# Binder design against a DUF1876 domain

The target is a DUF1876 domain-containing protein from Actinomycetes.

Target sequence: MQAKQWTVQIFISEDGDETHARAVLTTRDTSTVTGRGVARKNPVDRSIPEIGDELAVSRALEDLAIRLHDVASDDIVQLAGPVLR

Starting minibinder: SSTVTIDIIVKGDRVELLIESERGEWLLARFIFRGGRLELQEKIIEAKTERMRRLLEKTPEVMKRILERFLN

Co-folded model of the target and the binder:
Amino acid sequence: MQAKQWTVQIFISEDGDETHARAVLTTRDTSTVTGRGVARKNPVDRSIPEIGDELAVSRALEDLAIRLHDVASDDIVQLAGPVLR
Amino acid sequence: SSTVTIDIIVKGDRVELLIESERGEWLLARFIFRGGRLELQEKIIEAKTERMRRLLEKTPEVMKRILERFLN
């Protein structure tokens, strides 16, 4: 389908006082790339309001971006398909 | 636990982020690629909880940075 290129699924789960996130990108050719992030409450972080989901997801997406850059550098598969200028 | 599914649709210089659900797709953000950057045109945040609203409020900016790095 010309109009749809990729899908990102963000899985969020709780494990004790940790929030875990996985961001899974599925490309047009069904390849997948996964970024992971964790956020937790500990003595250093206890002054921060309950925002574990946002922080964990942000970290997962950032990790995903880093991994996507590495894949694009090594492969001919492009996230955007035709070049955007 | 929860899952958020985002479809990324590129057509010409337009990039759209759609939230995918059982009932269809909802526009989260629309960008135009101009001068090597994505410029936000529209953002629509629909969420049943404040927790989800806060998550979706920040997602377009993070996705913008990701896509800009890849597209440049």

All structures here were modeled, so every effect on binding is a prediction rather than a measurement.

## The first strand and the hydrophobic rim

The first mutant combined I9V, F33L and L55A, and was predicted to bind more weakly than the starting design. On the binder's first strand, V9 gained a contact with target Q5. However, L33 in the third strand and A55 in the helix lost their predecessors' contacts with target L84 and V57. The binder shifted and gave up salt bridges to target D53 and E62. Shrinking two hydrophobic side chains may have loosened the fit, so the edits were dropped.

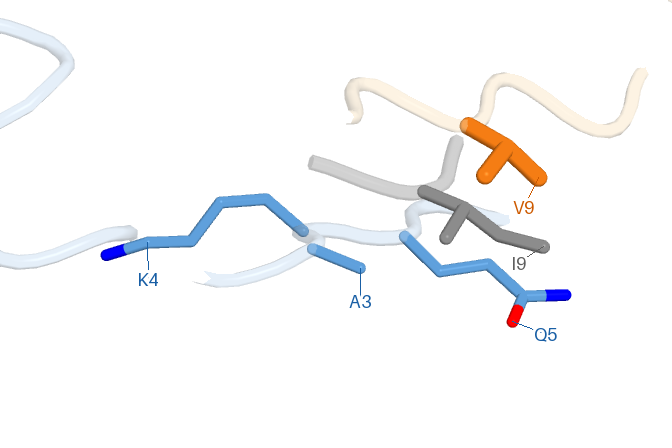
I9V near target A3, K4 and Q5, with the old side chain gray, the new one orange and target residues blue. The close-ups each come from a single predicted structure, whose polar contacts are dashed; the description keeps to bonds found in a majority of the models.

F70M, late in the binder's helix, left computed binding about the same and was not kept. The phenylalanine had rested against target A72 and L79, whereas the flexible methionine reached W6, L25 and L68. Binder R69 traded its salt bridge with target E62 for a backbone hydrogen bond to A65. The gains and losses apparently balanced.

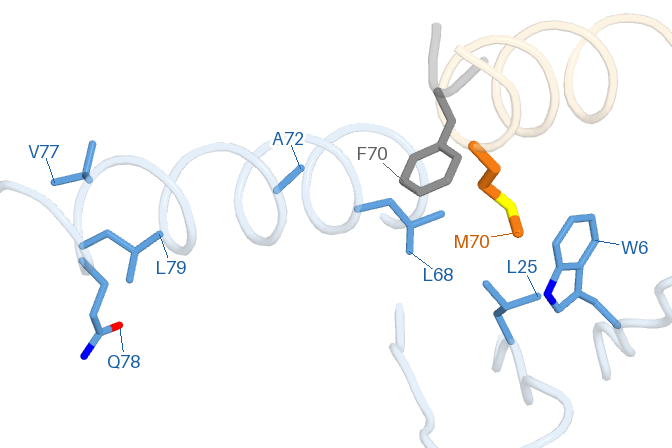
F70M among target residues including W6, L25, L68, A72 and L79.

With F33P, computed binding went up, and this mutant became the parent. The ring's contact with target L84 gave way to a faint one between proline and V83. The gains came elsewhere: binder I6 now met target I10 and L61, and binder L55 met E54. Proline often disrupts strands, but here it may have let the binder settle more closely.

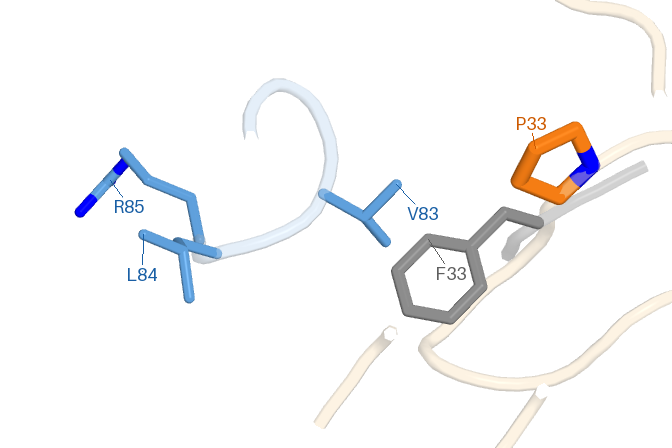
F33P beside target V83, L84 and R85.

A mutant carrying K11E, T59I and F70M was predicted to bind more weakly and was discarded. At the end of the binder's first strand, K11 had lain against target A3, while E11 only grazed V83. In the helix, I59 made marginal contacts, as threonine had, and M70 brushed target L68 where phenylalanine had met I76. The contacts gained with F33P also disappeared, which may explain the decline.

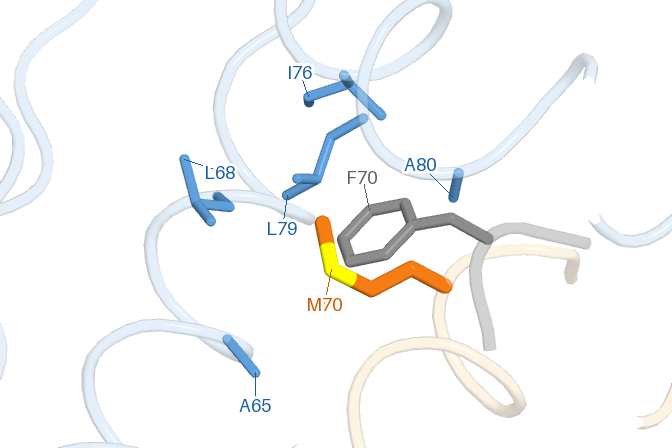
F70M near target A65, L68, I76, L79 and A80.

## The helix face

Computed binding fell sharply with E50I, R65Y and I66R, all in the binder's helix. Position 50 made no lasting target contact either way, and Y65 lost the arginine's salt bridge to target E62. R66 formed its own bridge to E62 but abandoned the isoleucine's contacts with target L61 and A65. The replacement charge pair probably could not make up for the lost hydrophobic packing, and the parent stayed.

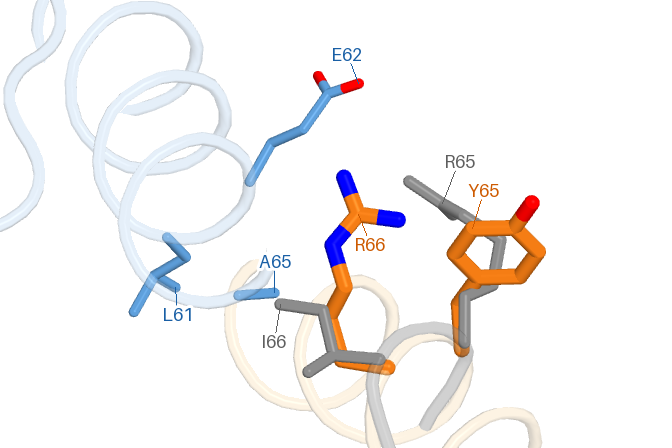
I66R and R65Y facing target L61, E62 and A65.

R54Q, K58E and I66K together were predicted to bind far more weakly, with no reliable placement of the binder. In the parent, binder R54 formed a salt bridge with target E54, and binder K58 lay against that same glutamate. The edits removed both positive charges, added a negative one, and put lysine where I66 had covered target L61 and A65. Any of these could have hurt, and none was kept.

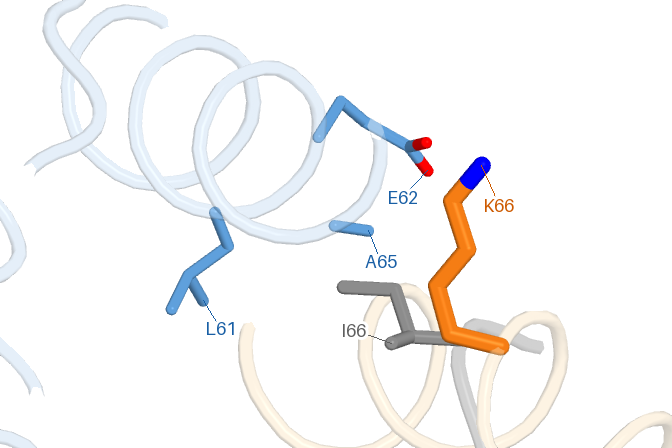
I66K by target L61, E62 and A65, with the mutant laid onto the parent's pose.

## The strand pairing and the ends of the helix

The combination of S2R, I8R and F70Q also sent computed binding far down and was rejected. Its pose was too uncertain to read. In the parent, binder S2 and I8 made backbone hydrogen bonds to target I12 and W6, the I8 side chain lay against W6, and F70 touched target I76. Charged or polar groups at those two greasy sites plausibly cost the most.

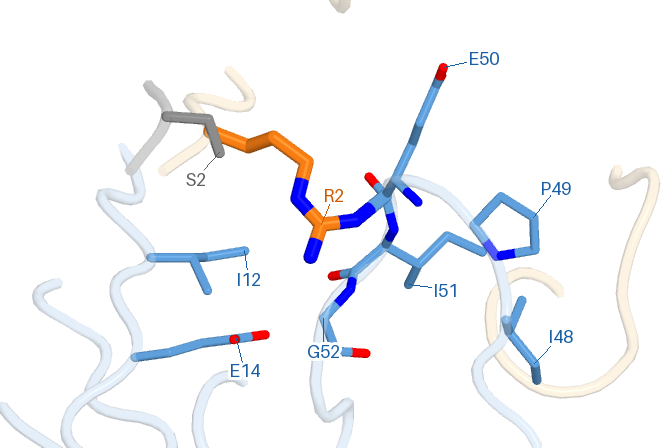
S2R near target I12, E14 and the stretch from I48 to G52.

The single edit T3I, on the binder's first strand, was predicted to weaken binding and was not adopted. Isoleucine contacted target F11 just as threonine had. Farther along, binder I6 lost target I10 and L61, and binder K11 lost A3. The extra hydrophobicity bought no new partner and may have disturbed how the strand sat.

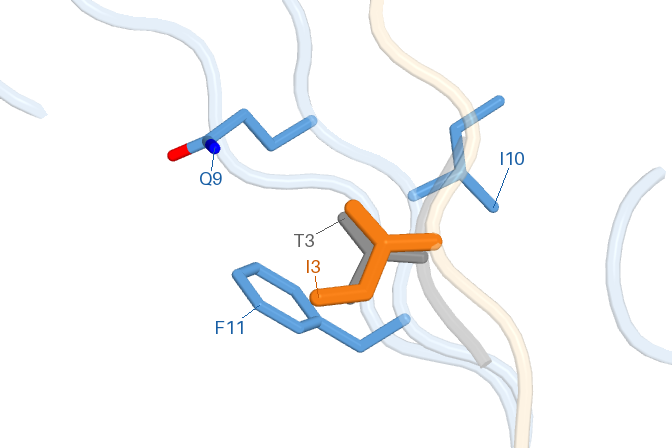
T3I beside target Q9, I10 and F11.

For I9V, R51I and R69E, computed binding dropped steeply, leaving the parent in place. Binder V9 touched target K4 rather than Q5. Early in the helix, I51 met target E50 but could not replace the arginine's salt bridges to E14 and D53. Near the other end, E69 hydrogen-bonded to target H69 instead of pairing with E62. Binder K58 gained a bridge to target E54, but removing two arginines from an acidic surface likely outweighed it.

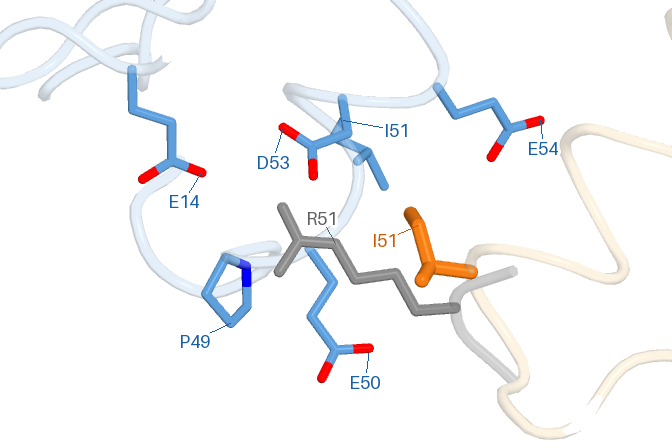
R51I near target residues including E14, E50, D53 and E54.

I9T alone made little difference to predicted binding and was set aside. Where isoleucine had rested on target Q5, threonine only skimmed A3, K4 and Q5. Both side chains are beta-branched and suit a strand, and this fairly polar spot seemed not to need the larger one.

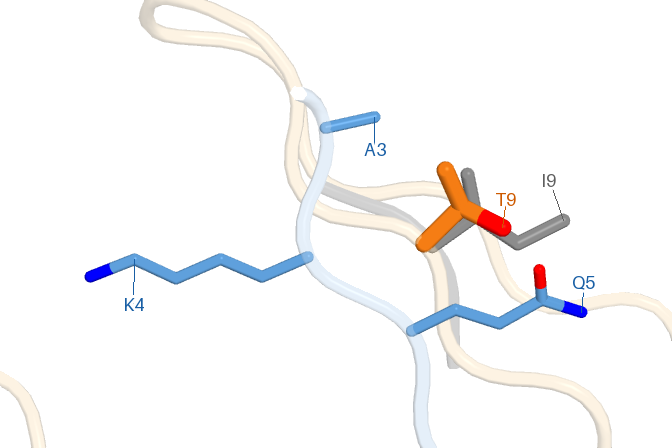
I9T next to target A3, K4 and Q5.

Computed binding went down with F70Y, so phenylalanine stayed. The tyrosine left target I76 for L68 and hydrogen-bonded to the backbone of H69. Meanwhile, binder I6 lost target I10 and L61, and binder K11 lost A3. Accommodating the hydroxyl may have pulled the binder away from better contacts.

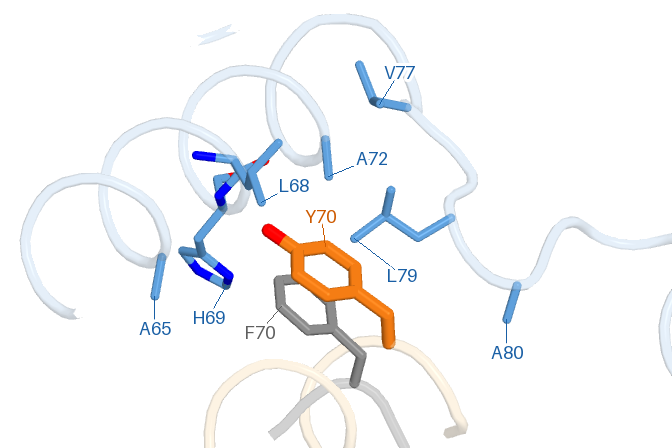
F70Y among target residues including A65, L68, H69 and A72.

A mutant with V10S, I66P and L71F was predicted to bind much more weakly, gave no trustworthy pose and was dropped. In the parent, binder V10 paired with the backbone of target K4 and leaned on W6, while binder L71 touched V83. Serine offers little to a tryptophan, and proline at 66 would be expected to kink the helix where it crossed target L61 and A65. The individual effects could not be separated.

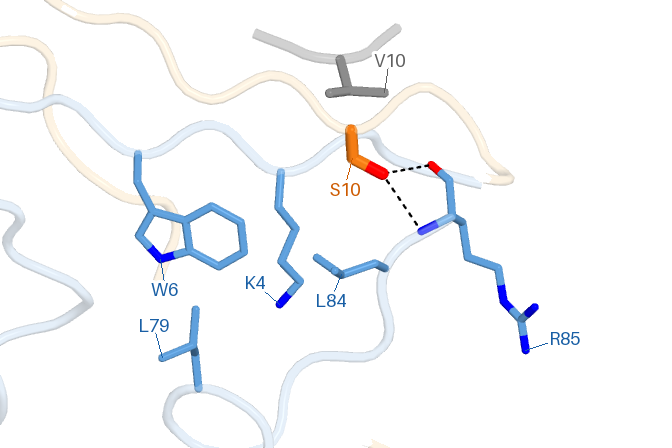
V10S near target K4, W6, L79, L84 and R85.

## Along the helix and its neighboring strands

P33K, R54S and L67Y lowered computed binding greatly and were not carried forward. None of the new side chains held a target contact. Positions 33 and 67 had only brushed target V83 and L79, but binder R54 had supplied the salt bridge to E54. The pose moved, and binder R51 lost its bridges to target E14 and D53 too, suggesting that this end of the helix had lost its anchoring.

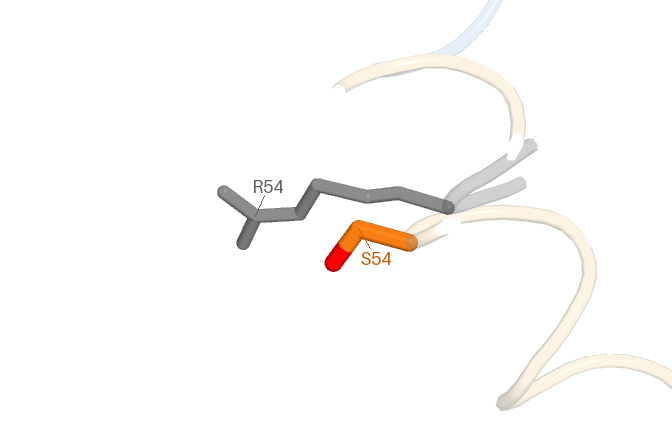
R54S, with the parent laid onto the new pose and no target residue close enough to draw.

The mutant combining I9T, T59I and F70M was predicted to bind more tightly and became the new parent. Binder T9 and M70 preserved the contacts with target Q5 and I76. I59 now sat against target V57, which threonine had only grazed, and binder I6 added a contact with target V8.

The hydrophobic match at 59 is an attractive explanation, since I9T and F70M had each been neutral alone, the latter on an earlier parent. Yet T59I was never tested alone, and T59I with F70M had lowered computed binding when accompanied by K11E. That points to K11E as a liability, or to a benefit that needs the full combination.

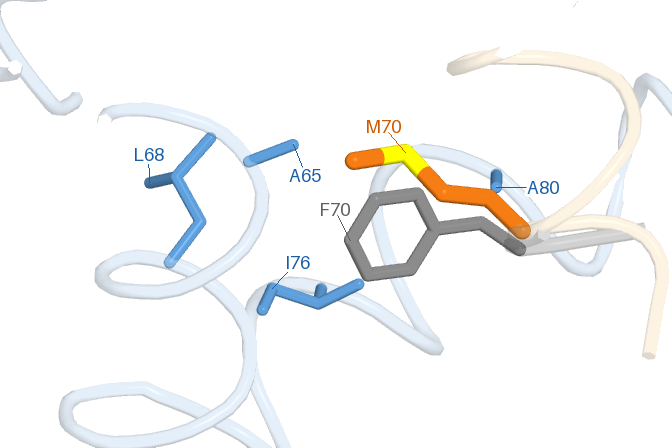
F70M near target A65, L68, I76 and A80.

With T3F, L55N and I59L, predicted binding was far weaker, and the parent was retained. Binder F3 still contacted target F11. N55 touched target I51 in place of E54 and V57, and L59 barely reached I51 and V57. Binder R51 also lost its bridge to target D53, although K58 gained one to E54. Uncovering V57 from two sides probably contributed.

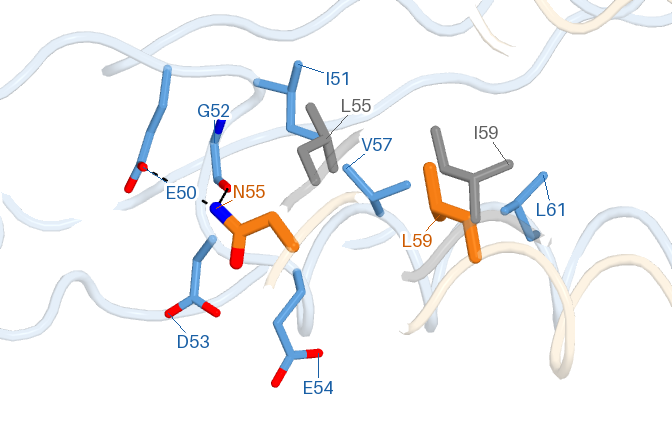
L55N and I59L near target residues including I51, E54, V57 and L61.

E25D, in the binder's third strand, left computed binding essentially unchanged and was not kept. Neither acidic side chain made a persistent contact with the target.

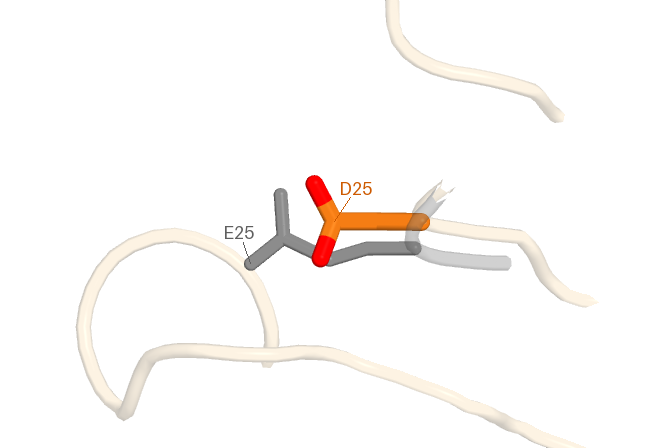
E25D, with no target residue close enough to draw.

## The whole interface

The best design carried I9T, F33P, T59I and F70M. It had a confidently modeled interface and was predicted to bind far more tightly than the starting design.

Final sequence: SSTVTIDITVKGDRVELLIESERGEWLLARFIPRGGRLELQEKIIEAKTERMRRLLEKIPEVMKRILERMLN

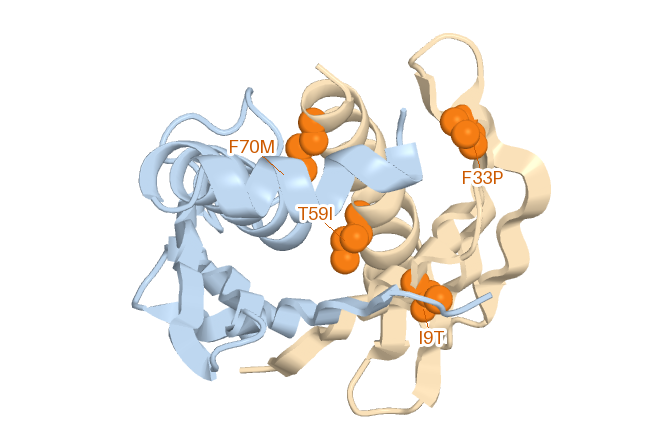
The final complex, with the target pale blue, the binder pale orange and the changed side chains as orange spheres.

The predictions favor a binder strand that pairs with the target's backbone from K4 to I12, through binder positions 2, 4, 6, 8 and 10. Branched hydrophobic side chains at 6, 8 and 10 suited target W6, V8, I10 and L61. Threonine served at 3 and 9, with lysine at 11 and proline at 33.

On the binder's helix, the models favor a hydrophobic face: L55 and I59 against target V57, then V62, M63 and I66 around L61. Methionine or phenylalanine at 70 met target I76, and L71 met L84. Arginines at 51, 54, 65 and 69 bordered this face, pairing with target D53, E54 and E62.

The predictions argue against charge or proline at 66, polar residues at 8, 10 or 55, and stripping away the arginines, though that evidence came from combined edits. Single edits argued against isoleucine at 3 and tyrosine at 70.